Designing a minibinder for a MIP18 family-like protein

The target is a MIP18 family-like domain-containing protein from the Bacteroidota/Chlorobiota group.

Target sequence: MERDFLRDGREADDLSELEDGMVQVMRTIYDPEIPVPIWDLGLIYGWTIEDAPEADGKDVTVKMTLTAPNCPAAETLPAEVEQGVNALEGVAHAKIDLVFVPSYSMEMLSDEARLTLGFM

Starting binder sequence: MSEPEERILRNLRRAKEIVEEEADPGAKDYAMIPLHYARKLMREHPISEEARRKVERILEEIERAEYYNEEVERIVRKIRELIRELERR

Folding the sequences together gives this model.
């Protein structure tokens, strides 16, 4: 199963229980300098969830970006996402696909992030 | 220097580095996040009304920029001057 939040938007009404848990993890992970969860920053572009071939549970690949290619958080945030998703019940293995295409855009911010950052 | 002031400076430096190092038109959007947050911190911890107005003007300029070399150099210079001004306090 595949989610693409760039194409389909970040709609929550049809998420599975595992997917809801993944979003909750992503809402607990913050940029080191900005008090906004990476979920609300729009750093999560999507994911794939597949049955693990030789184990019980799911293999999860999370597609994500950073607010800048040279961001000091490049080693921290992906590792936090990987660890948090890997710890979820039903996940056999989690990995991160860190991408920079498409380039991050301010349009990816949630309304909550916009409010926190003082956009109005 | 206080913690909010240090965080303001770190975000201004982050924005300056993004604008200097990224020739991509998308680099402007990357820089706006730390600038917006620096502005918010300046509102919550008033250190200089002039500095806050300078951040506002920088944000407006970035939003309109088409990323020609002259525009990039001007934006970087304005951020650098603001950083120097705040560091001298």
């Amino acid at each position: 199963m595949e989610r693409d939040f760039l194409r389909d938007g970040r709609e929550a009404d049809d998420l599975s229980e595992l997917e809801d848990g993944m979003v909750q993890v992503m809402r607990t992970i913050y940029d080191p300098e900005i008090p906004v969860p990476i979920w609300d920053l729009g750093l999560i572009y999507g994911w794939t969830i597949e049955d693990a071939p030789e184990a019980d549970g799911k293999d999860v690949t999370v597609k994500m970006t950073l607010t800048a290619p040279n961001c000091p958080a490049a080693e921290t945030l992906p590792a936090e996402v990987e660890q948090g998703v890997n710890a979820l019940e039903g996940v056999a293995h989690a990995k991160i696909d860190l991408v920079f295409v498409p380039s991050y855009s301010m349009e990816m911010l949630s309304d909550e992030a916009r409010l926190t950052l003082g956009f109005m | 220097m206080s913690e909010p002031e240090e965080r303001i400076l770190r975000n201004l430096r982050r924005a300056k580095e993004i604008v200097e190092e990224e020739a991509d038109p998308g680099a402007k959007d990357y820089a706006m996040i730390p600038l917006h947050y620096a502005r918010k911190l300046m509102r919550e911890h008033p250190i200089s009304e002039e500095a806050r107005r300078k951040v506002e003007r920088i944000l407006e300029e970035i939003e309109r920029a088409e990323y020609y070399n002259e525009e990039v150099e001007r934006i970087v210079r304005k951020i650098r001057e603001l950083i120097r001004e705040l560091e001298r306090r």

All structures and effects on binding here are computed predictions, not measurements.

1. The starting design is the first reference, and this variant changes its glutamate 22 to serine and tyrosine 37 to arginine. Loop residue Glu22 rests on the target's Pro69, and Tyr37, in helix 2, on target Ile34, Pro35 and Leu117. Predicted binding is greatly reduced. No reliable pose emerges; arginine probably suits that nonpolar patch poorly, though either substitution could be responsible.

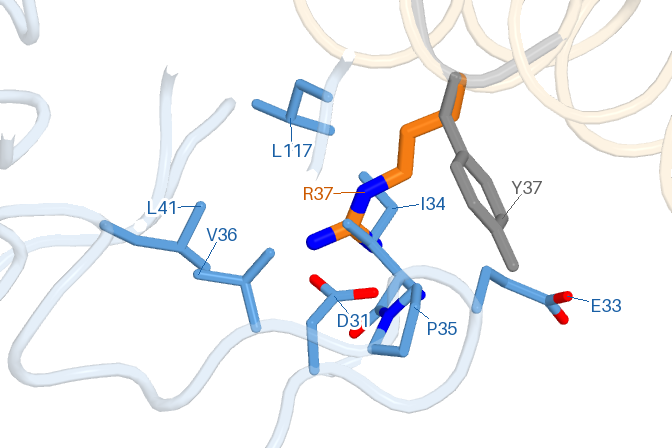
Tyrosine 37 to arginine, overlaid on the reference pose near target Ile34, Pro35 and Leu117, with the old side chain gray, the new one orange and target residues blue. Throughout, dashed lines are the polar contacts of just the one model drawn; the text counts only contacts that most of the models share.

2. In helix 2, isoleucine 33 and lysine 40 both go to tyrosine. Ile33 lies against target Tyr104 and Leu117, and Lys40 against Thr116 and Leu117. The variant is less likely to bind, by the model. Its placement is uncertain, perhaps because one or both rings crowd the surface around Leu117.

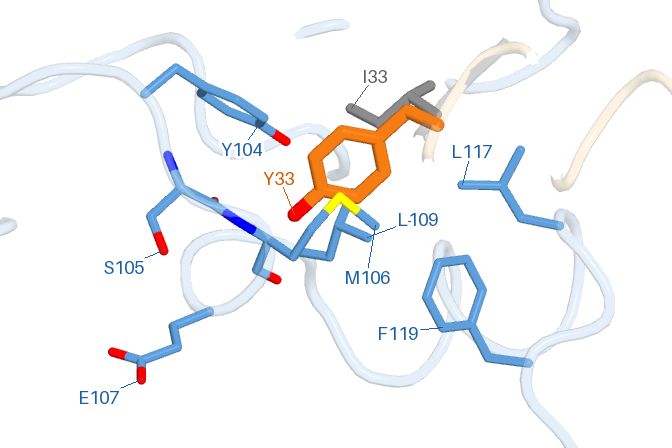
Isoleucine 33 to tyrosine, overlaid on the reference pose near target Tyr104, Met106 and Leu117.

3. Next comes histidine 36 to tyrosine, at a helix 2 position touching target Phe119. Predicted affinity increases, and this becomes the reference. Tyr36 keeps Phe119 and also reaches Met106, although binder Met32 leaves Met106 and Tyr37 leaves Leu117. The larger ring likely covers these hydrophobic target side chains better.

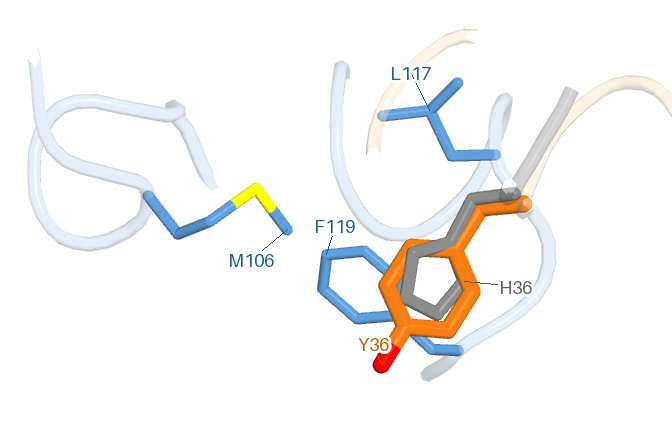
Histidine 36 to tyrosine, with target Met106, Leu117 and Phe119.

4. This variant changes arginine 39 to glycine and arginine 43 to tyrosine. Both helix 2 arginines hydrogen-bond to the backbone of target Gly118. It scores below the reference. Neither replacement holds a contact, although binder Met32 and Tyr37 regain their lost packing. Losing long donors that reach the target backbone may be the cost, and glycine may also weaken the helix.

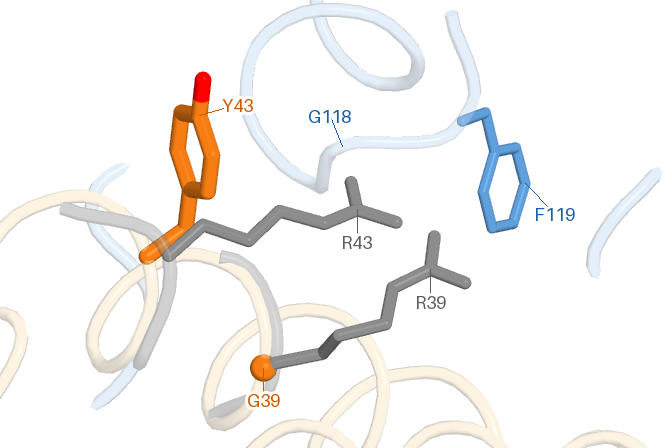
Arginine 39 to glycine and arginine 43 to tyrosine, with target Gly118 and Phe119.

5. In helix 1, the substitutions are arginine 14 to lysine and glutamate 21 to leucine. Arg14 forms a salt bridge with target Asp31 and a hydrogen bond with Thr67, while Glu21 grazes Asn70. Predicted affinity decreases sharply. The model finds no convincing pose. Lysine keeps the charge but may be unable to bridge Asp31 and Thr67 as arginine does; leucine's share is unknown.

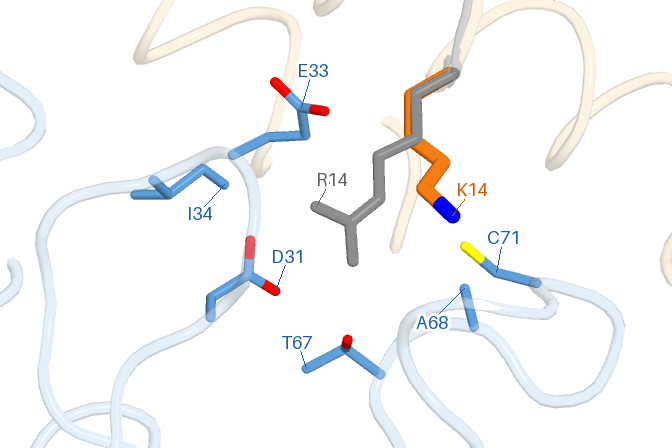
Arginine 14 to lysine, overlaid on the reference pose near target Asp31 and Thr67.

6. Glutamate 21 to arginine is paired with aspartate 29 to threonine. Glu21 only brushes target Asn70, whereas Asp29, in helix 2, lies against Ser105 and Met106 and hydrogen-bonds to the Met106 backbone. The variant scores far below the reference. With no dependable pose, the cause is unclear, but branched threonine may fit the helix poorly and miss that hydrogen bond.

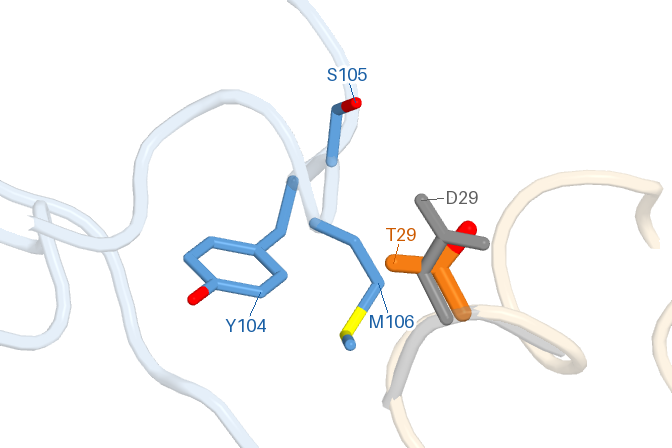
Aspartate 29 to threonine, overlaid on the reference pose near target Tyr104, Ser105 and Met106.

7. The sole substitution is isoleucine 33 to valine. Binder Ile33 sits among target Ile34, Tyr104, Met106 and Leu117. By the model, the variant is much less likely to bind. It has no well-defined pose, suggesting that this particular reference cannot spare even one methyl group from that hydrophobic cluster.

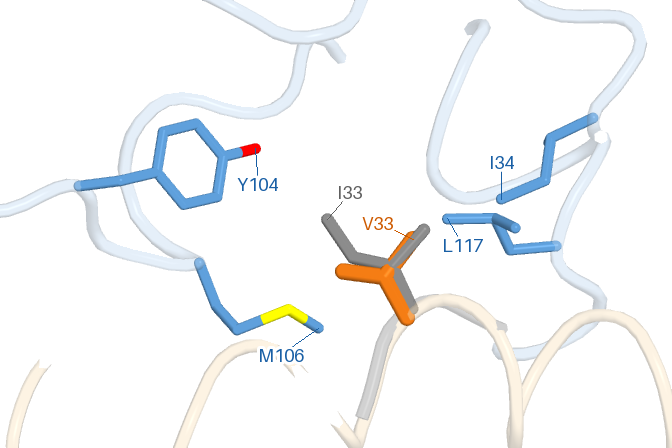
Isoleucine 33 to valine, overlaid on the reference pose near target Ile34, Tyr104, Met106 and Leu117.

8. This variant changes proline 34 to tyrosine, in helix 2, where the proline makes only glancing contact with target Ile34. Predicted binding is greatly improved, making this the reference. Tyr34 hydrogen-bonds to target Asp31 and lies against Asp31, Glu33 and Ile34. Binder Asn11 gains a hydrogen bond to the target's Glu33 backbone, while Arg14 releases Asp31 and Thr67. The ring probably fills unused space, and removing proline may also steady the helix.

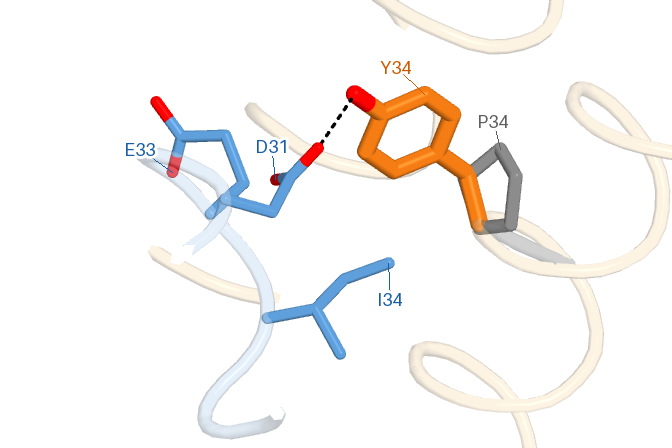
Proline 34 to tyrosine, with target Asp31, Glu33 and Ile34.

9. Two substitutions fall early in helix 2: glycine 26 to aspartate and aspartate 29 to alanine. Gly26 skims target Ser103 and Tyr104, and Asp29 touches Ser105 and hydrogen-bonds to the Met106 backbone. Predicted affinity decreases. Asp26 gains a hydrogen bond to Ser103, and Ala29 touches Tyr104, Ser105 and Met106. However, the backbone hydrogen bonds made by binder Asp29 and Asn11 disappear, which may outweigh those gains.

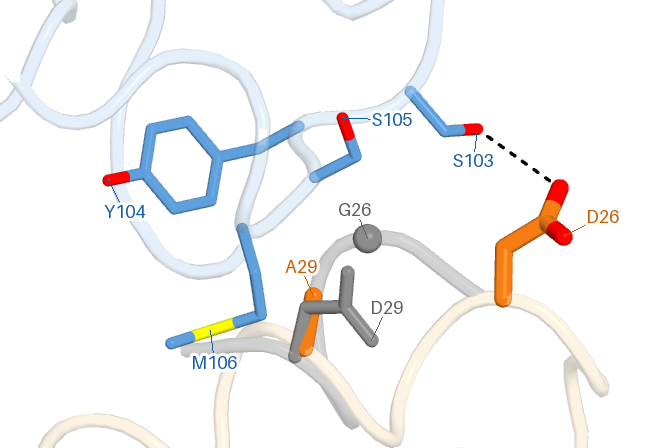
Glycine 26 to aspartate and aspartate 29 to alanine, with target Ser103, Tyr104, Ser105 and Met106.

10. Changing isoleucine 47 to leucine alters a binder loop residue with no lasting target contact. Predicted binding is essentially unchanged, and the reference stays. Leu47 is also off the interface, which likely explains the tolerance, although binder Lys40 loses a hydrogen bond to the target's Thr116 backbone.

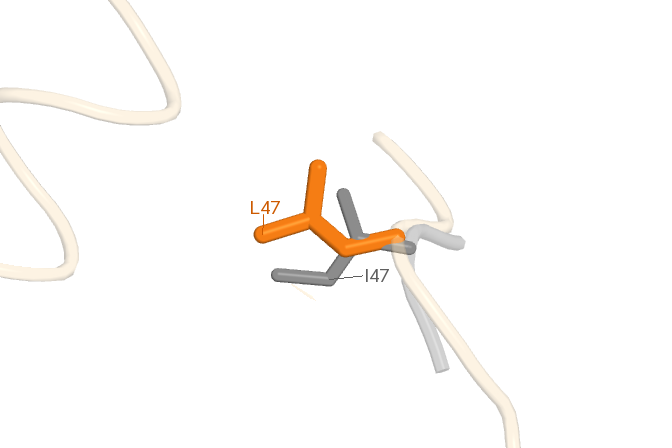
Isoleucine 47 to leucine, with no target residue near enough to draw.

11. This variant combines tyrosine 34 to serine with tyrosine 37 to histidine. Tyr34 engages target Asp31, Glu33 and Ile34, and Tyr37 covers Ile34, Pro35 and Leu117. It scores well below the reference. Ser34 scarcely reaches target Ile34, while His37 keeps its predecessor's partners and adds a hydrogen bond to the Glu33 backbone. Lost aromatic bulk is a plausible cause, at either position or both.

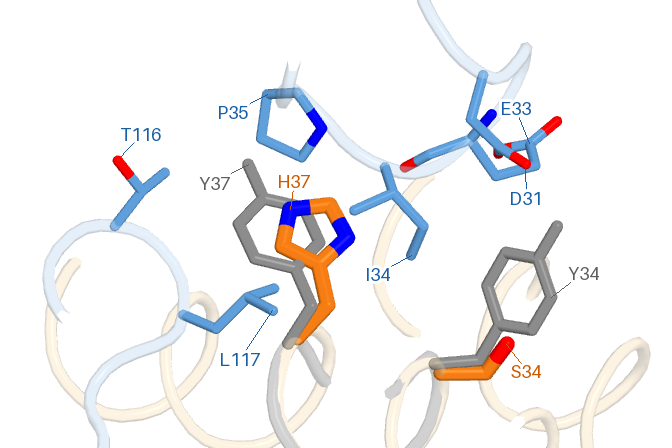
Tyrosine 34 to serine and tyrosine 37 to histidine, with target Asp31, Glu33, Ile34, Pro35 and Leu117.

12. Here the substitutions are arginine 7 to glutamine and isoleucine 33 to glutamate. Arg7, in helix 1, makes a salt bridge and a backbone hydrogen bond with target Glu33; binder Ile33 nestles among Tyr104, Met106, Leu109 and Leu117. Predicted binding is severely reduced. No trustworthy pose remains. Burying a charge among hydrophobic residues is probably costly, and the lost salt bridge may add to that.

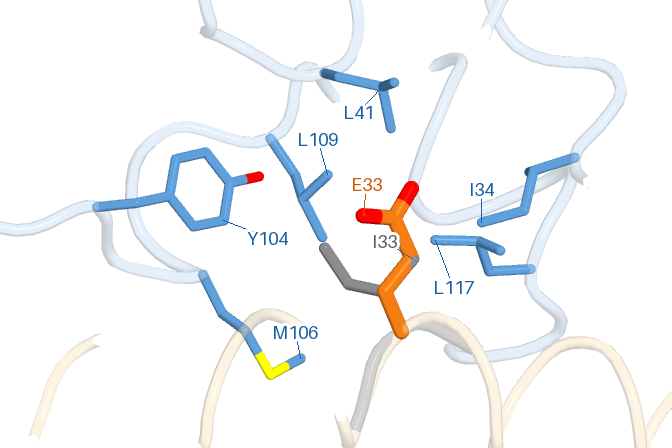
Isoleucine 33 to glutamate, overlaid on the reference pose near target Tyr104, Met106, Leu109 and Leu117.

13. Glutamate 21 to phenylalanine comes with tyrosine 30 to glycine. Glu21 lightly touches target Ala68 and Asn70; Tyr30, in helix 2, hydrogen-bonds to Asp31 and contacts Leu43, Thr67 and Tyr104. The variant is more likely to bind, by the model, and becomes the reference. Phe21 has no stable contact and Gly30 only grazes Thr67 and Tyr104, so their own contacts do not explain this. Elsewhere, binder Ile18, Glu22 and Asp29 gain packing on target Ala68, Pro69 and Tyr104, respectively. Removing the ring at 30 may let the binder settle differently, but neither substitution is tested alone.

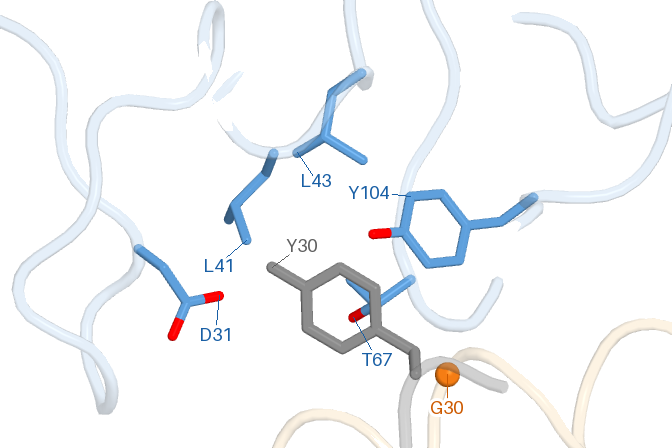
Tyrosine 30 to glycine, with target Asp31, Leu43, Thr67 and Tyr104.

14. The next substitution is isoleucine 33 to asparagine. Binder Ile33 now contacts target Ile34, Thr67, Tyr104, Met106 and Leu117. The variant scores below the reference. Asn33 hydrogen-bonds to Tyr104 but retains packing only on Leu117, so a polar bond seems a poor trade for the hydrophobic fit.

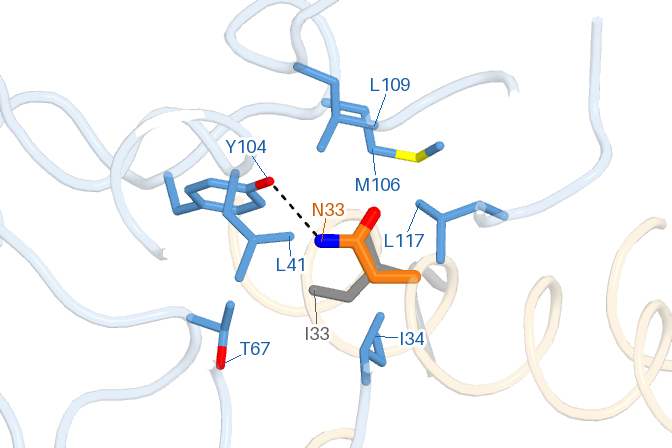
Isoleucine 33 to asparagine, with target Ile34, Thr67, Tyr104, Met106 and Leu117.

15. This variant joins isoleucine 33 to valine with proline 46 to arginine. Ile33 occupies the same hydrophobic cluster, while Pro46 sits in a loop off the interface. Predicted affinity barely moves, so the reference is kept. Val33 holds target Tyr104, Met106 and Leu117, and Arg46 finds no partner. Unlike in variant 7, valine is tolerated, perhaps because the interface now has support from Tyr34, although other positions differ too.

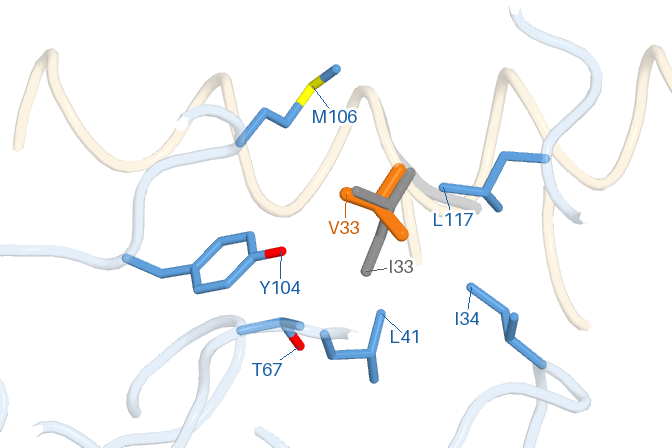
Isoleucine 33 to valine, with target Ile34, Thr67, Tyr104, Met106 and Leu117.

16. Tyrosine 37 to leucine is tested alone, replacing the ring that lies over target Ile34, Pro35 and Leu117. Predicted affinity decreases steeply. Leu37 touches the same residues, but binder Asn11 loses its hydrogen bond, Asp29 leaves target Tyr104, and Ile33 shifts from Leu117 to Leu109. Hydrophobicity alone seems insufficient; tyrosine's size and flat shape may keep the binder seated.

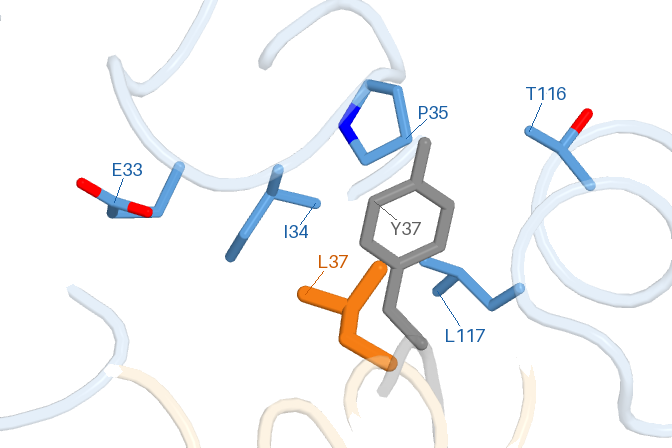
Tyrosine 37 to leucine, with target Ile34, Pro35 and Leu117.

17. Glutamate 6 to arginine reverses the charge of a helix 1 residue that makes no persistent target contact. The variant scores level with the reference and is not carried forward. Arg6 is equally unengaged, so charge here probably matters little.

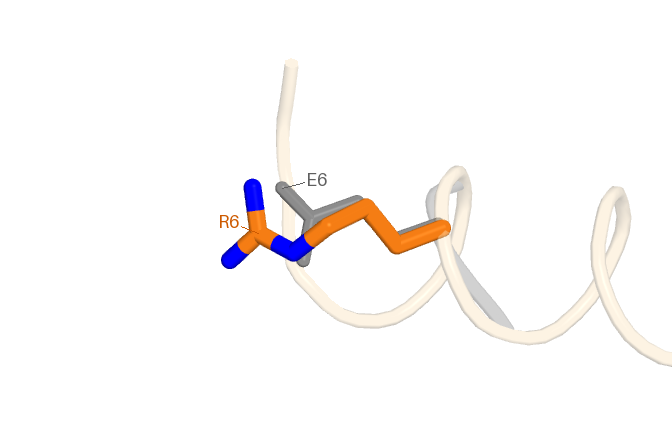
Glutamate 6 to arginine, with no target residue close enough to show.

18. In helix 3, the substitution is arginine 52 to methionine, and the arginine lies clear of the target. Predicted binding is about the same, leaving the reference in place. Met52 makes no lasting contact either, which likely accounts for the result.

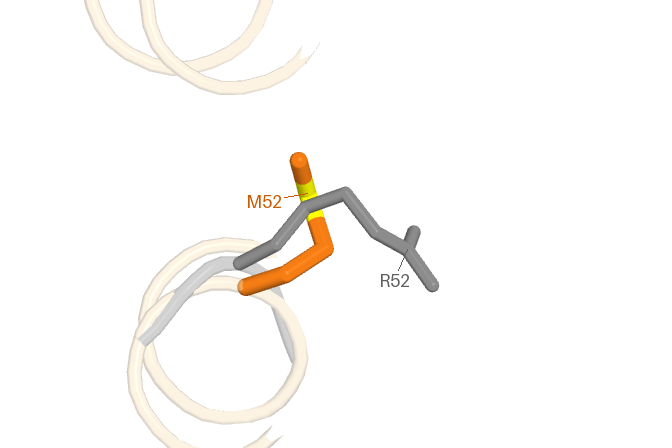
Arginine 52 to methionine, with no target residue in drawing range.

The best design overall is variant 13, which scores far above the start and has a confidently predicted interface. It carries histidine 36 to tyrosine, proline 34 to tyrosine, glutamate 21 to phenylalanine and tyrosine 30 to glycine.

Final binder sequence: MSEPEERILRNLRRAKEIVEFEADPGAKDGAMIYLYYARKLMREHPISEEARRKVERILEEIERAEYYNEEVERIVRKIRELIRELERR

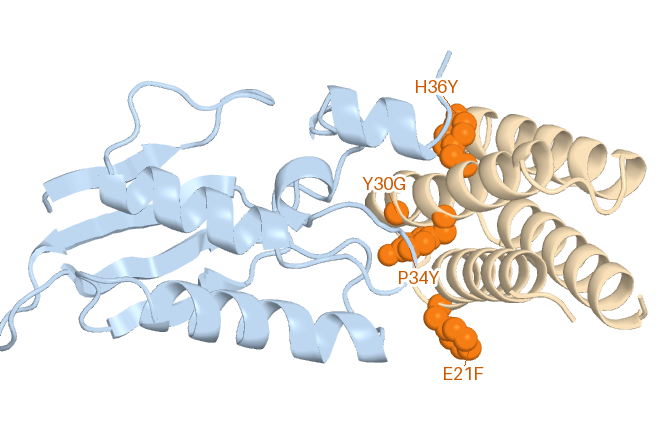
The whole final complex, with the target pale blue, the binder pale orange and side chains that differ from the start as orange spheres.

Against this target, the predictions favor an aromatic and hydrophobic face on binder helix 2. They favor tyrosine at 34 to meet target Asp31, Glu33, Ile34 and Thr67, at 36 to cover Met106 and Phe119, and at 37 to lie over Ile34, Pro35 and Leu117. Position 33 suits a compact hydrophobic side chain among target Tyr104, Met106 and Leu117, with isoleucine more dependable than valine. Position 30 needs no large side chain, at least alongside Tyr34 and Phe21.

Polar contacts frame that face. Binder Asp29, Lys40 and Arg43 hydrogen-bond to the target backbone at Met106, Thr116 and Gly118, respectively, while Arg10 and Asn11 engage target Glu33 and Glu22 reaches Asn70. Keeping them is prudent, though none is tested alone. The predictions disfavor proline at 34, leucine at 37 and polar asparagine at 33. Paired substitutions also caution against charge or bulk at 33, serine at 34, and arginine or histidine at 37. Changes off the interface, at 6, 47 and 52, offer no predicted gain.